# Side-chain changes in an antibody Fv directed at Immunity protein 53

The target is Immunity protein 53: MWIPISLKKLENLILSGELELEDELLNFWNLIKIEPRKWQEEEYGDEGGGFWVVAIFGNEVIYYNDIEDGFNISEYKTYGQIREYHCSQSELNWTVIGLYERIKIKN

The starting Fv, numbered sequentially along each chain, is: VH: QVQLVQSGAEVKKPGASVKVSCKAFGYTFTDYFIHWVRQAPGQGLEWVGWIKVENGYTRYAQKFQGRVTMTRDTSISTAYMELSRLRSDDTAVYYCARRPKGGFSAFDSWGQGTMVTVSS VL: DIQMTQSPSSVSASVGDRVTIACQASQYIYFNLNWYQQRPGKAPQLLIYAASKLQSGVPSRFSGSGSGTDFTLTINSLQPEDFATYYCQQVNSYPVTFGGGTKLEIK

Backbone model:
């Protein structure tokens, strides 16, 4: 069982990533960000009460993975349920770039 | 200067166990994961698993689940990998490598490798 | 499991040449790809992380590009010390997997 990140530490990580975003990427982030909310992840996340979701766009979310100590992207079908556990870890700015590029390919 | 120093070469018979050590220098050991990767002679790289140094949590590749145990001793900045029920196809160089708890998932420093030979 | 296919498996080139090495993922991995150099008898060394970021201390003649499934490592102005085997590594999903390697021989 892992110990969840505090909201204060998470908010500091979000701020650090935001400072690295400019222009259209910053605008994109501001459109998709949400107040952090815990979503379930059955494979590993539920051992610590789920993962913090910090952004939603379409059927994709950005969440913080407390096990890997970094931000990840996942598709979802059911609100509140993270579908994909990724082993990657990234600072928020890289994760936002990744989602932005993914959306361009899907369109 | 960041350095990972591994224990010396081992020769083992099938069915035995081996424990490889990886001592860390020049950085805050608890700020990193230690991964283990092996390379059979003339072959590519195969991921074995990791240990999160801060809390001792582990993740193993399914192939090694039940045969591998990864541990660490933070008082001497040393990680360990023990592989049991050895067989000839476990013959490989075993590397430890660190991955930061922040930033991006990459193995930015590697040990020199430990040759483990399993022969009848 | 995500398969990483490298091409070519080997290449011979002269000092000063430009060499490109390709890596293809069997699934979408965003930019969750690293490149390593392994000289004969030595441990791998990190060259490129996050598809395109140059690791500290790595010469600027090395560069990476790509995202999603198709990635490229480029060596500009090949040097004698670049004789080595190069591996890509995906860090998107467990198990972490590496490409089969590309052996670079310098004429």
């Amino acid at each position: 069982m892992w110990i969840p990140i505090s909201l204060k530490k998470l908010e500091n990580l979000i701020l650090s990533g935001e400072l690295e975003l400019e222009d259209e990427l910053l605008n994109f982030w501001n459109l998709i960000k949400i107040e952090p909310r815990k979503w379930q992840e059955e494979e590993y996340g539920d051992e610590g009460g789920g993962f913090w979701v910090v952004a939603i766009f379409g059927n994709e979310v950005i969440y913080y993975n407390d096990i890997e100590d970094g931000f990840n992207i996942s598709e979802y079908k059911t609100y509140g349920q993270i579908r994909e556990y990724h082993c990657s870890q990234s600072e928020l700015n890289w994760t936002v770039i990744g989602l932005y590029e993914r959306i361009k390919i899907k369109n | 200067q960041v350095q990972l120093v591994q224990s010396g070469a081992e020769v083992k018979k099938p069915g035995a166990s081996v424990k490889v050590s990886c001592k860390a220098f020049g950085y805050t050991f608890t700020d990193y994961f230690i991964h283990w990767v092996r390379q059979a002679p003339g072959q590519g790289l195969e991921w074995v698993g990791w240990i999160k140094v801060e809390n001792g949590y582990t993740r193993y590749a399914q192939k090694f689940q039940g045969r591998v145990t990864m541990t660490r001793d933070t008082s001497i900045s040393t990680a360990y990998m023990e592989l049991s029920r050895l067989r000839s196809d476990d013959t490989a160089v075993y590397y430890c490598a660190r991955r930061p708890k922040g930033g991006f998932s990459a193995f930015d420093s590697w040990g020199q490798g430990t040759m483990v030979t399993v022969s009848s | 499991d995500i398969q990483m296919t490298q091409s070519p498996s080997s290449v011979s080139a002269s000092v000063g040449d430009r060499v490109t090495i390709a890596c293809q993922a069997s699934q979408y991995i965003y930019f969750n790809l690293n490149w390593y150099q392994q000289r004969p008898g030595k441990a791998p060394q990190l060259l490129i992380y996050a598809a395109s970021k140059l690791q500290s201390g790595v010469p600027s003649r090395f560069s990476g590009s790509g995202s999603g499934t198709d990635f490229t490592l480029t060596i500009n102005s090949l040097q004698p010390e670049d004789f080595a085997t190069y591996y890509c590594q995906q860090v998107n999903s467990y198990p972490v997997t590496f490409g089969g390697g590309t052996k670079l021989e310098i004429k």

Every structure and every judgement of binding here comes from computational prediction rather than measurement.

1. The first variant carries light-chain Y28R/V91A. In the starting design, Y28 lies against target R102 and I105, and V91 shares a backbone hydrogen bond with target S88. The variant is predicted to bind less tightly than this parent and is set aside. R28 forms a salt bridge with target E60 but sits near the positive R102, while A91 only grazes target C87 and S88. Heavy-chain Y57 also loses some contact with the target's N-terminus. Charge repulsion and lost aromatic packing are plausible causes, although the two changes cannot be separated.

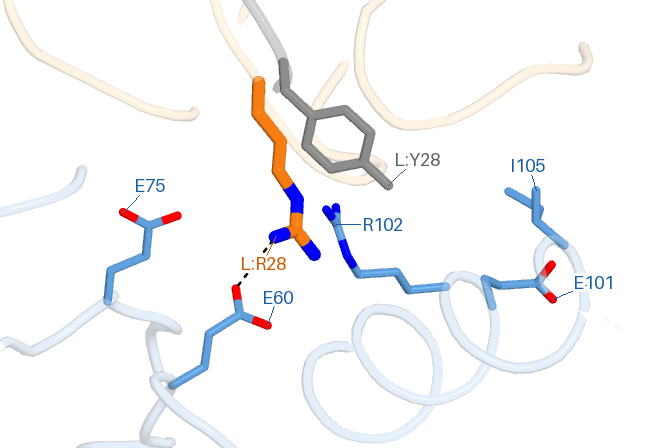
Light-chain Y28R near target E60, R102 and I105, with the old side chain gray, the new one orange and target residues blue. Here and below, any dashes link polar atoms that lie close in one sampled model; the text follows the consensus of the predictions, so the two can differ.

2. Heavy-chain F33I is paired with light-chain Y30E. F33 rests against target E68, and Y30 against target I73, G98 and R102. Introduced into the parent, the pair produces a large loss in predicted binding and is dropped. I33 scarcely reaches target Q89, and E30 trades the tyrosine's packing for a salt bridge with R102. Hydrogen bonds to the target backbone at D66 and S88 also disappear. The salt bridge may be too little compensation for these combined losses, but neither change can be blamed alone.

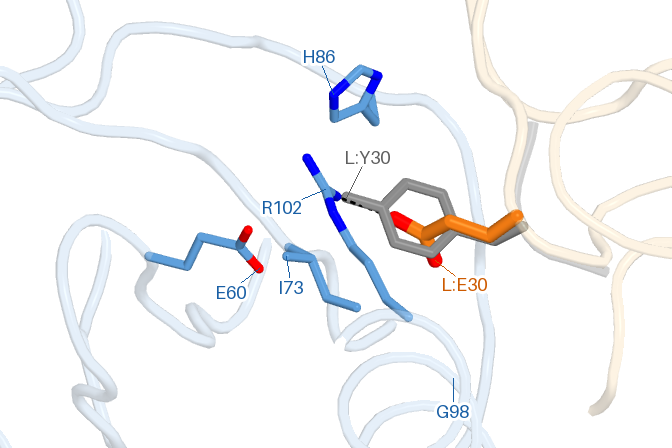
Light-chain Y30E beside target I73, G98 and R102.

3. Heavy-chain R59L replaces an arginine that leans on target Y44. The change leaves the modelled hold on the target about as it was, so the parent stays. Leucine meets Y44 too, which suggests that this contact depends more on the hydrocarbon part of the side chain than on its charge.

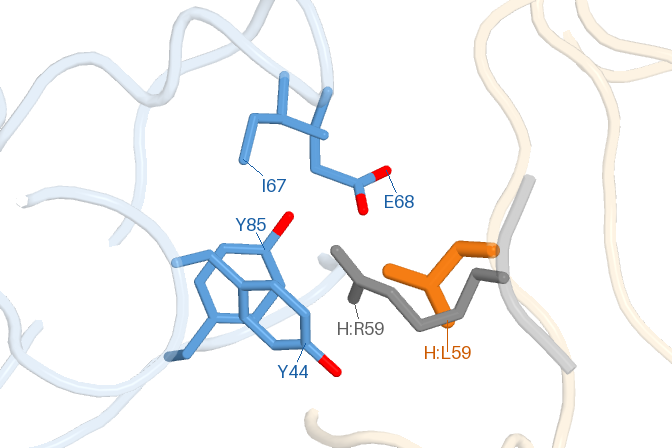
Heavy-chain R59L with target Y44, I67, E68 and Y85.

4. Heavy-chain Y57F accompanies light-chain F31H. Y57 lies against target M1 and W2 and hydrogen-bonds to their backbone, while F31 contacts target W94 and G98. With both changes, the complex is expected to form about as readily, and neither is kept. F57 retains the packing without the hydrogen bonds. H31 stays against W94 and exchanges the G98 contact for a hydrogen bond to target E101. Keeping a ring at each position may be what preserves the fit.

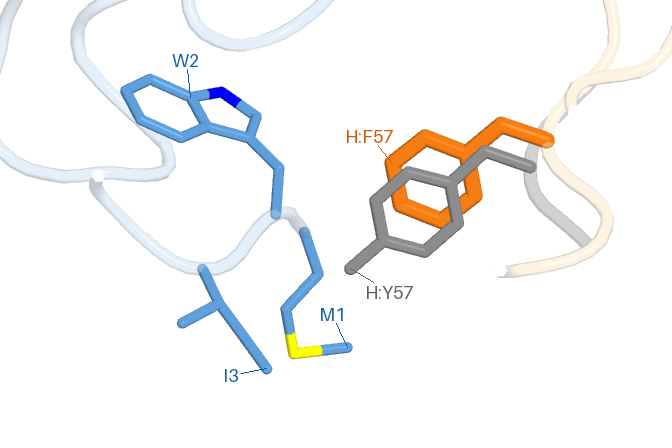
Heavy-chain Y57F alongside target M1, W2 and I3.

5. Heavy-chain W50R/R99Y replaces a tryptophan that touches target I67 and an arginine that forms a salt bridge with target E68 and a hydrogen bond with target Q89. Applied to the parent, the pair is predicted to benefit binding, and the variant becomes the new parent. R50 now supplies the salt bridge to E68, and Y99 settles against Q89, although the light chain loses some contact with target S88. The changes probably complement each other, with one keeping a positive partner for E68 while the other brings a ring to Q89. Neither is tested alone.

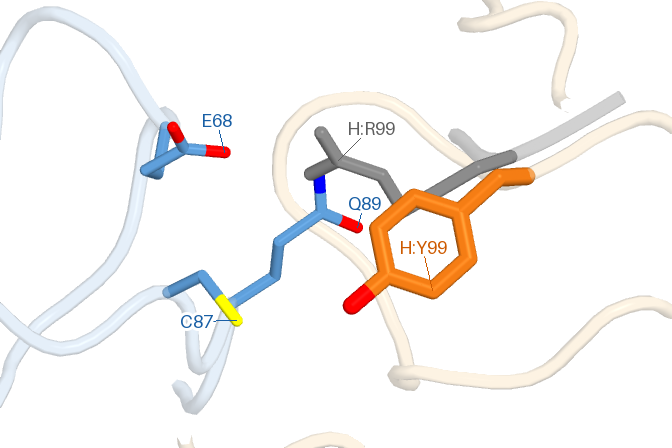
Heavy-chain R99Y among target E68, C87 and Q89.

6. Heavy-chain F33M and light-chain Y30D replace, respectively, the ring against target E68 and the ring against target I73, G98 and R102. This variant is predicted to bind about as tightly as the parent and is not adopted. M33 maintains contact with E68, while D30 still touches G98 and forms a salt bridge with R102. That retained packing may explain why the pair is tolerated better than the one in variant 2, though the parents also differ.

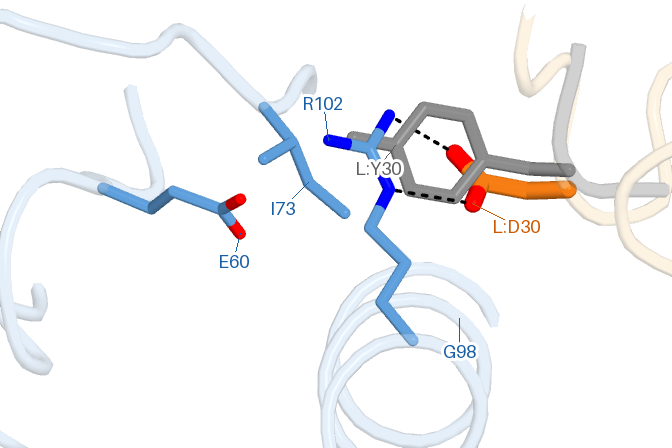
Light-chain Y30D with target E60, I73, G98 and R102.

7. Heavy-chain F33L/R59K alters the phenylalanine against target E68 and the arginine that, in this parent, both touches and hydrogen-bonds to target Y44. Together they produce no net change in computed binding, and the parent is retained. L33 only brushes target Q89, and K59 makes glancing contact with Y44 and nearby target residues. Since the original contacts fade at no evident cost, they appear to contribute little here.

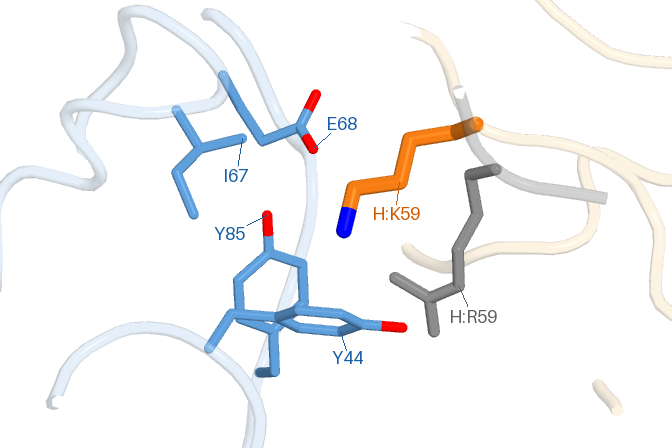
Heavy-chain R59K near target Y44, I67, E68 and Y85.

8. Heavy-chain Y57F, now alone, removes the hydroxyl that bonds to the backbone of target M1 and W2. It leaves the predicted grip essentially unchanged and is not carried forward. The ring still lies against both residues. The hydrogen bonds may bring little net benefit because water can satisfy the same groups.

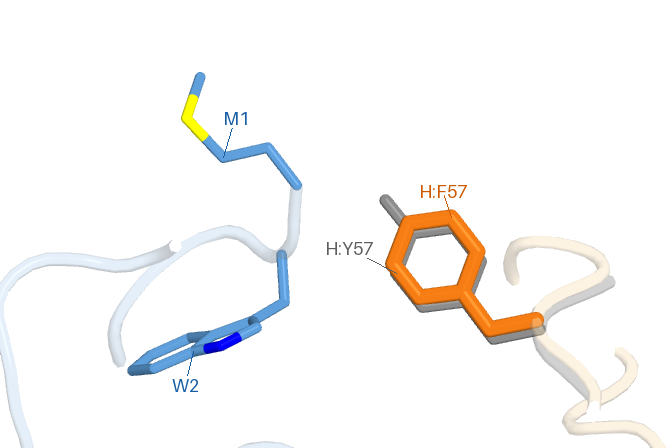
Heavy-chain Y57F beside target M1 and W2.

9. Light-chain S93T adds a methyl group to a serine in marginal contact with target H86 and C87. With this change, the complex is expected to form about as readily as before, so serine stays. T93 hydrogen-bonds to H86, but the bond may only repay the cost of stripping water from its partners.

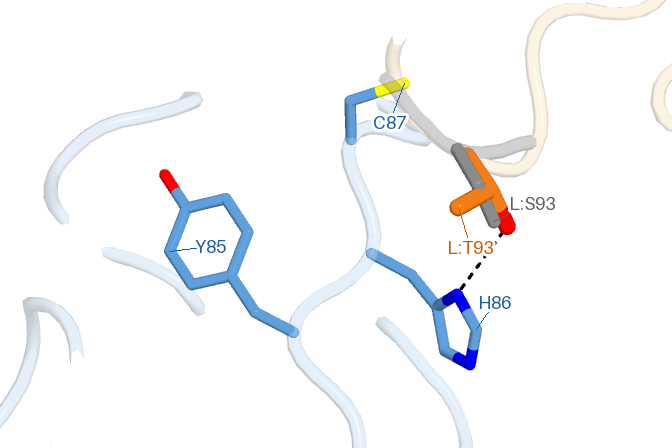
Light-chain S93T with target Y85, H86 and C87.

10. Light-chain V91F enlarges a residue that, in this parent, only skims target C87 and S88. The change is predicted to be neutral for binding and is not kept. F91 engages these residues no more than valine does. Elsewhere, light-chain A50 gains contact with target W94, while hydrogen bonds to target W2, S88 and Q89 are lost. The added bulk seems to find no useful surface of its own.

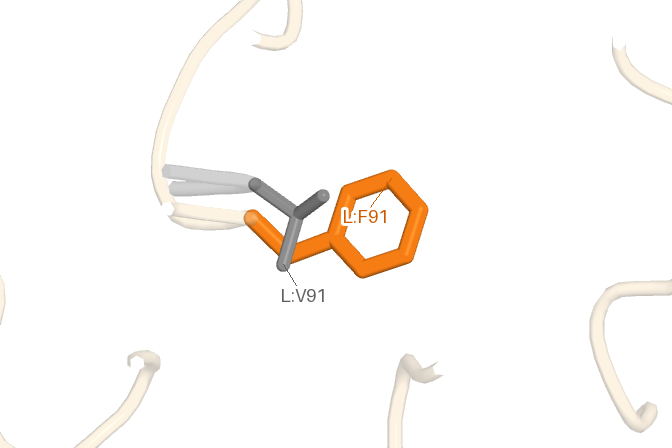
The site of light-chain V91F, with no target residue close enough to be drawn.

11. Light-chain N32D turns an amide that hydrogen-bonds to target S88 into a carboxylate. The variant is predicted to bind more tightly and becomes the parent. D32 bonds to both S88 and S90 of the target, and light-chain framework residue S67 gains a hydrogen bond to target E101, while heavy-chain Y57 loses its bond to target W2. A carboxylate is a strong acceptor for serine hydroxyls, which likely suits this loop without demanding more room.

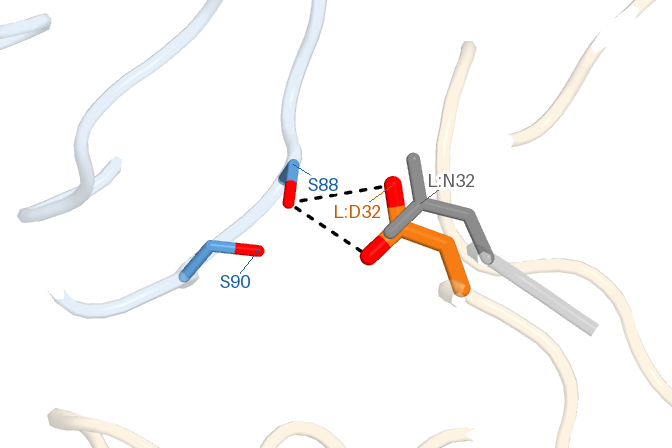
Light-chain N32D beside target S88 and S90.

12. Heavy-chain A106G trims a CDR-H3 residue that has no persistent contact with the target. It leaves the modelled hold tighter, and the variant takes over as parent. G106 makes no lasting contact either. Light-chain D32 now sits against target S88 but loses its bond to target S90, and heavy-chain K101 leaves target D69. These contacts do not explain the gain; glycine may let the loop adopt a more suitable shape.

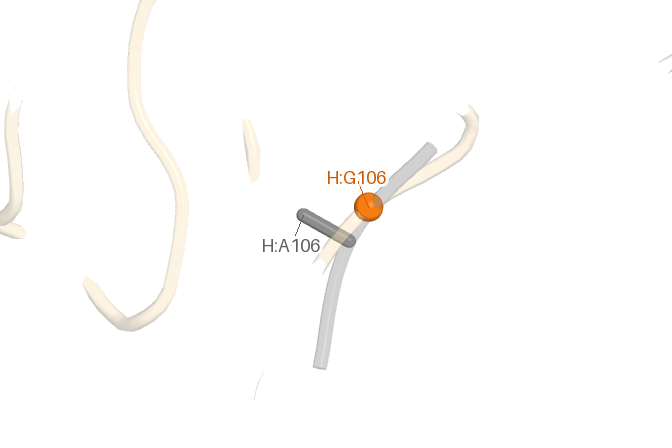
The site of heavy-chain A106G, with no target residue near enough to appear.

13. Heavy-chain G103T adds a side chain to a glycine whose backbone hydrogen-bonds to both the backbone and the side chain of target Q89. In the parent, it produces no net change in predicted binding, and glycine is retained. T103 keeps only the bond to the side chain. New packing appears elsewhere at target Q89, W94 and G98, while some is lost at target Y85 and S88, so the shifts may cancel.

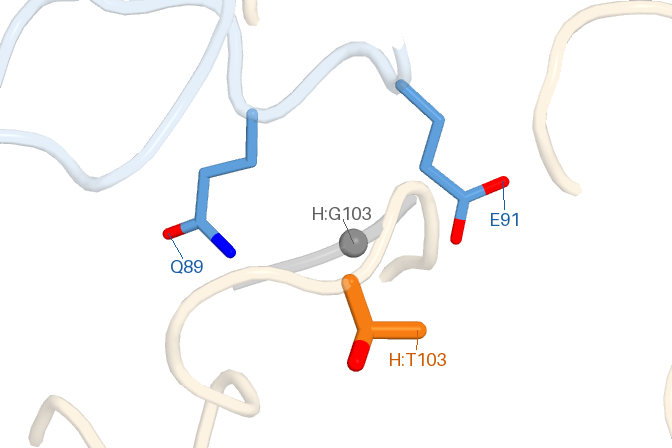
Heavy-chain G103T near target Q89 and E91.

14. Heavy-chain F104S is combined with light-chain Y94K. F104 lies against target S90 and W94, while Y94 contacts target E68, Y85 and C87 and hydrogen-bonds to E68. With these changes, the complex is expected to form less readily, and the variant is discarded. S104 makes hydrogen bonds to target Q89 and E91. K94 forms a salt bridge with E68 and still touches C87, but no longer Y85. The new polar contacts apparently fail to replace the aromatic packing, though each ring's share is unknown.

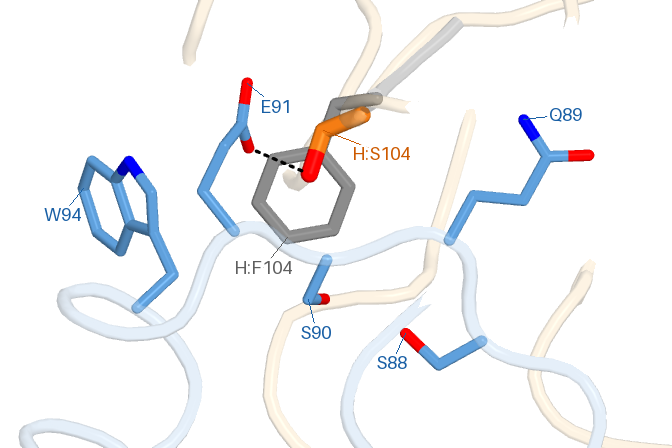
Heavy-chain F104S among target Q89, S90, E91 and W94.

15. Heavy-chain Y57F is applied to the current parent, where tyrosine again touches target M1 and W2 and bonds to their backbone. It is predicted to be neutral for binding, and the parent stands. This time F57 lies against target Y44 and I67 instead, which suggests that contact with the N-terminus is replaceable.

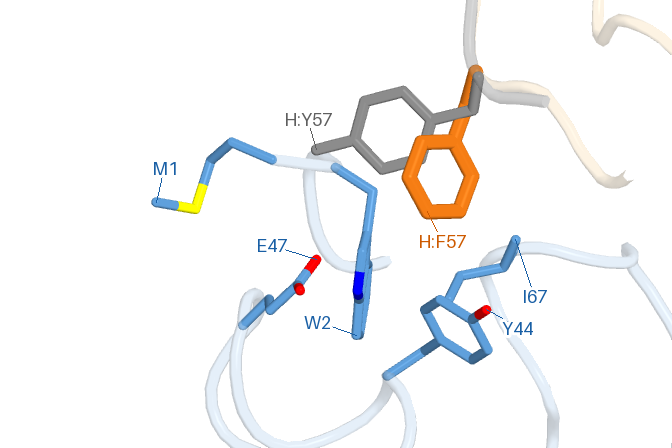
Heavy-chain Y57F with target M1, W2, Y44 and I67.

The best design is variant 12, which carries heavy-chain W50R/R99Y/A106G and light-chain N32D. Its interface is modelled with confidence, and it is predicted to bind far better than the starting design. Its sequence is: VH: QVQLVQSGAEVKKPGASVKVSCKAFGYTFTDYFIHWVRQAPGQGLEWVGRIKVENGYTRYAQKFQGRVTMTRDTSISTAYMELSRLRSDDTAVYYCARYPKGGFSGFDSWGQGTMVTVSS VL: DIQMTQSPSSVSASVGDRVTIACQASQYIYFDLNWYQQRPGKAPQLLIYAASKLQSGVPSRFSGSGSGTDFTLTINSLQPEDFATYYCQQVNSYPVTFGGGTKLEIK

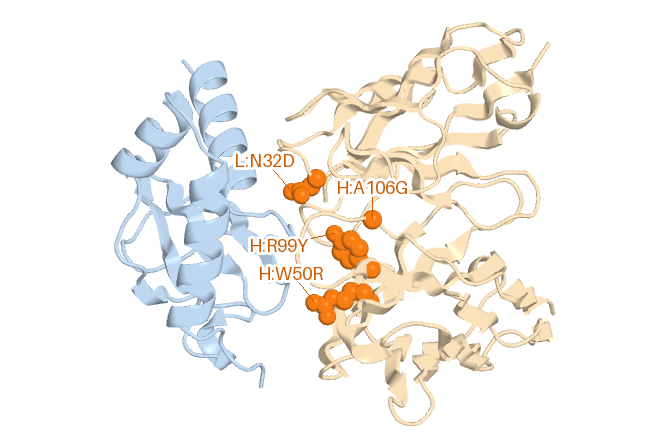
The whole final complex, with the target pale blue, the binder pale orange and the side chains that differ from the start as orange spheres.

The predictions favor a binder that matches the polar groups of two target loops and surrounds them with aromatic packing. At the acidic loop, target E68 and D69 take positive partners in heavy-chain R50 and K52. Along target H86 to S90, the preferred arrangement has light-chain D32 as an acceptor for S88 and heavy-chain Y99, introduced together with R50, against Q89. The backbones of heavy-chain P100 and G103 and light-chain N92 also bond to this loop, and glycine is favored over alanine at heavy-chain position 106.

Rings supply much of the remaining contact: light-chain Y28, Y30 and F31 along the target's helical stretch from W94 to I105, heavy-chain F104 at target S90 and W94, and light-chain Y94 at target E68, Y85 and C87. Heavy-chain positions 57 and 59 and light-chain position 93 tolerate the substitutions tried without predicted gain. The main thing to avoid is trading aromatic packing for a salt bridge or hydrogen bond alone, a feature of every variant predicted to bind worse. That evidence comes from paired changes, and rings can be replaced where some packing survives or, as in heavy-chain W50R/R99Y, another ring enters nearby.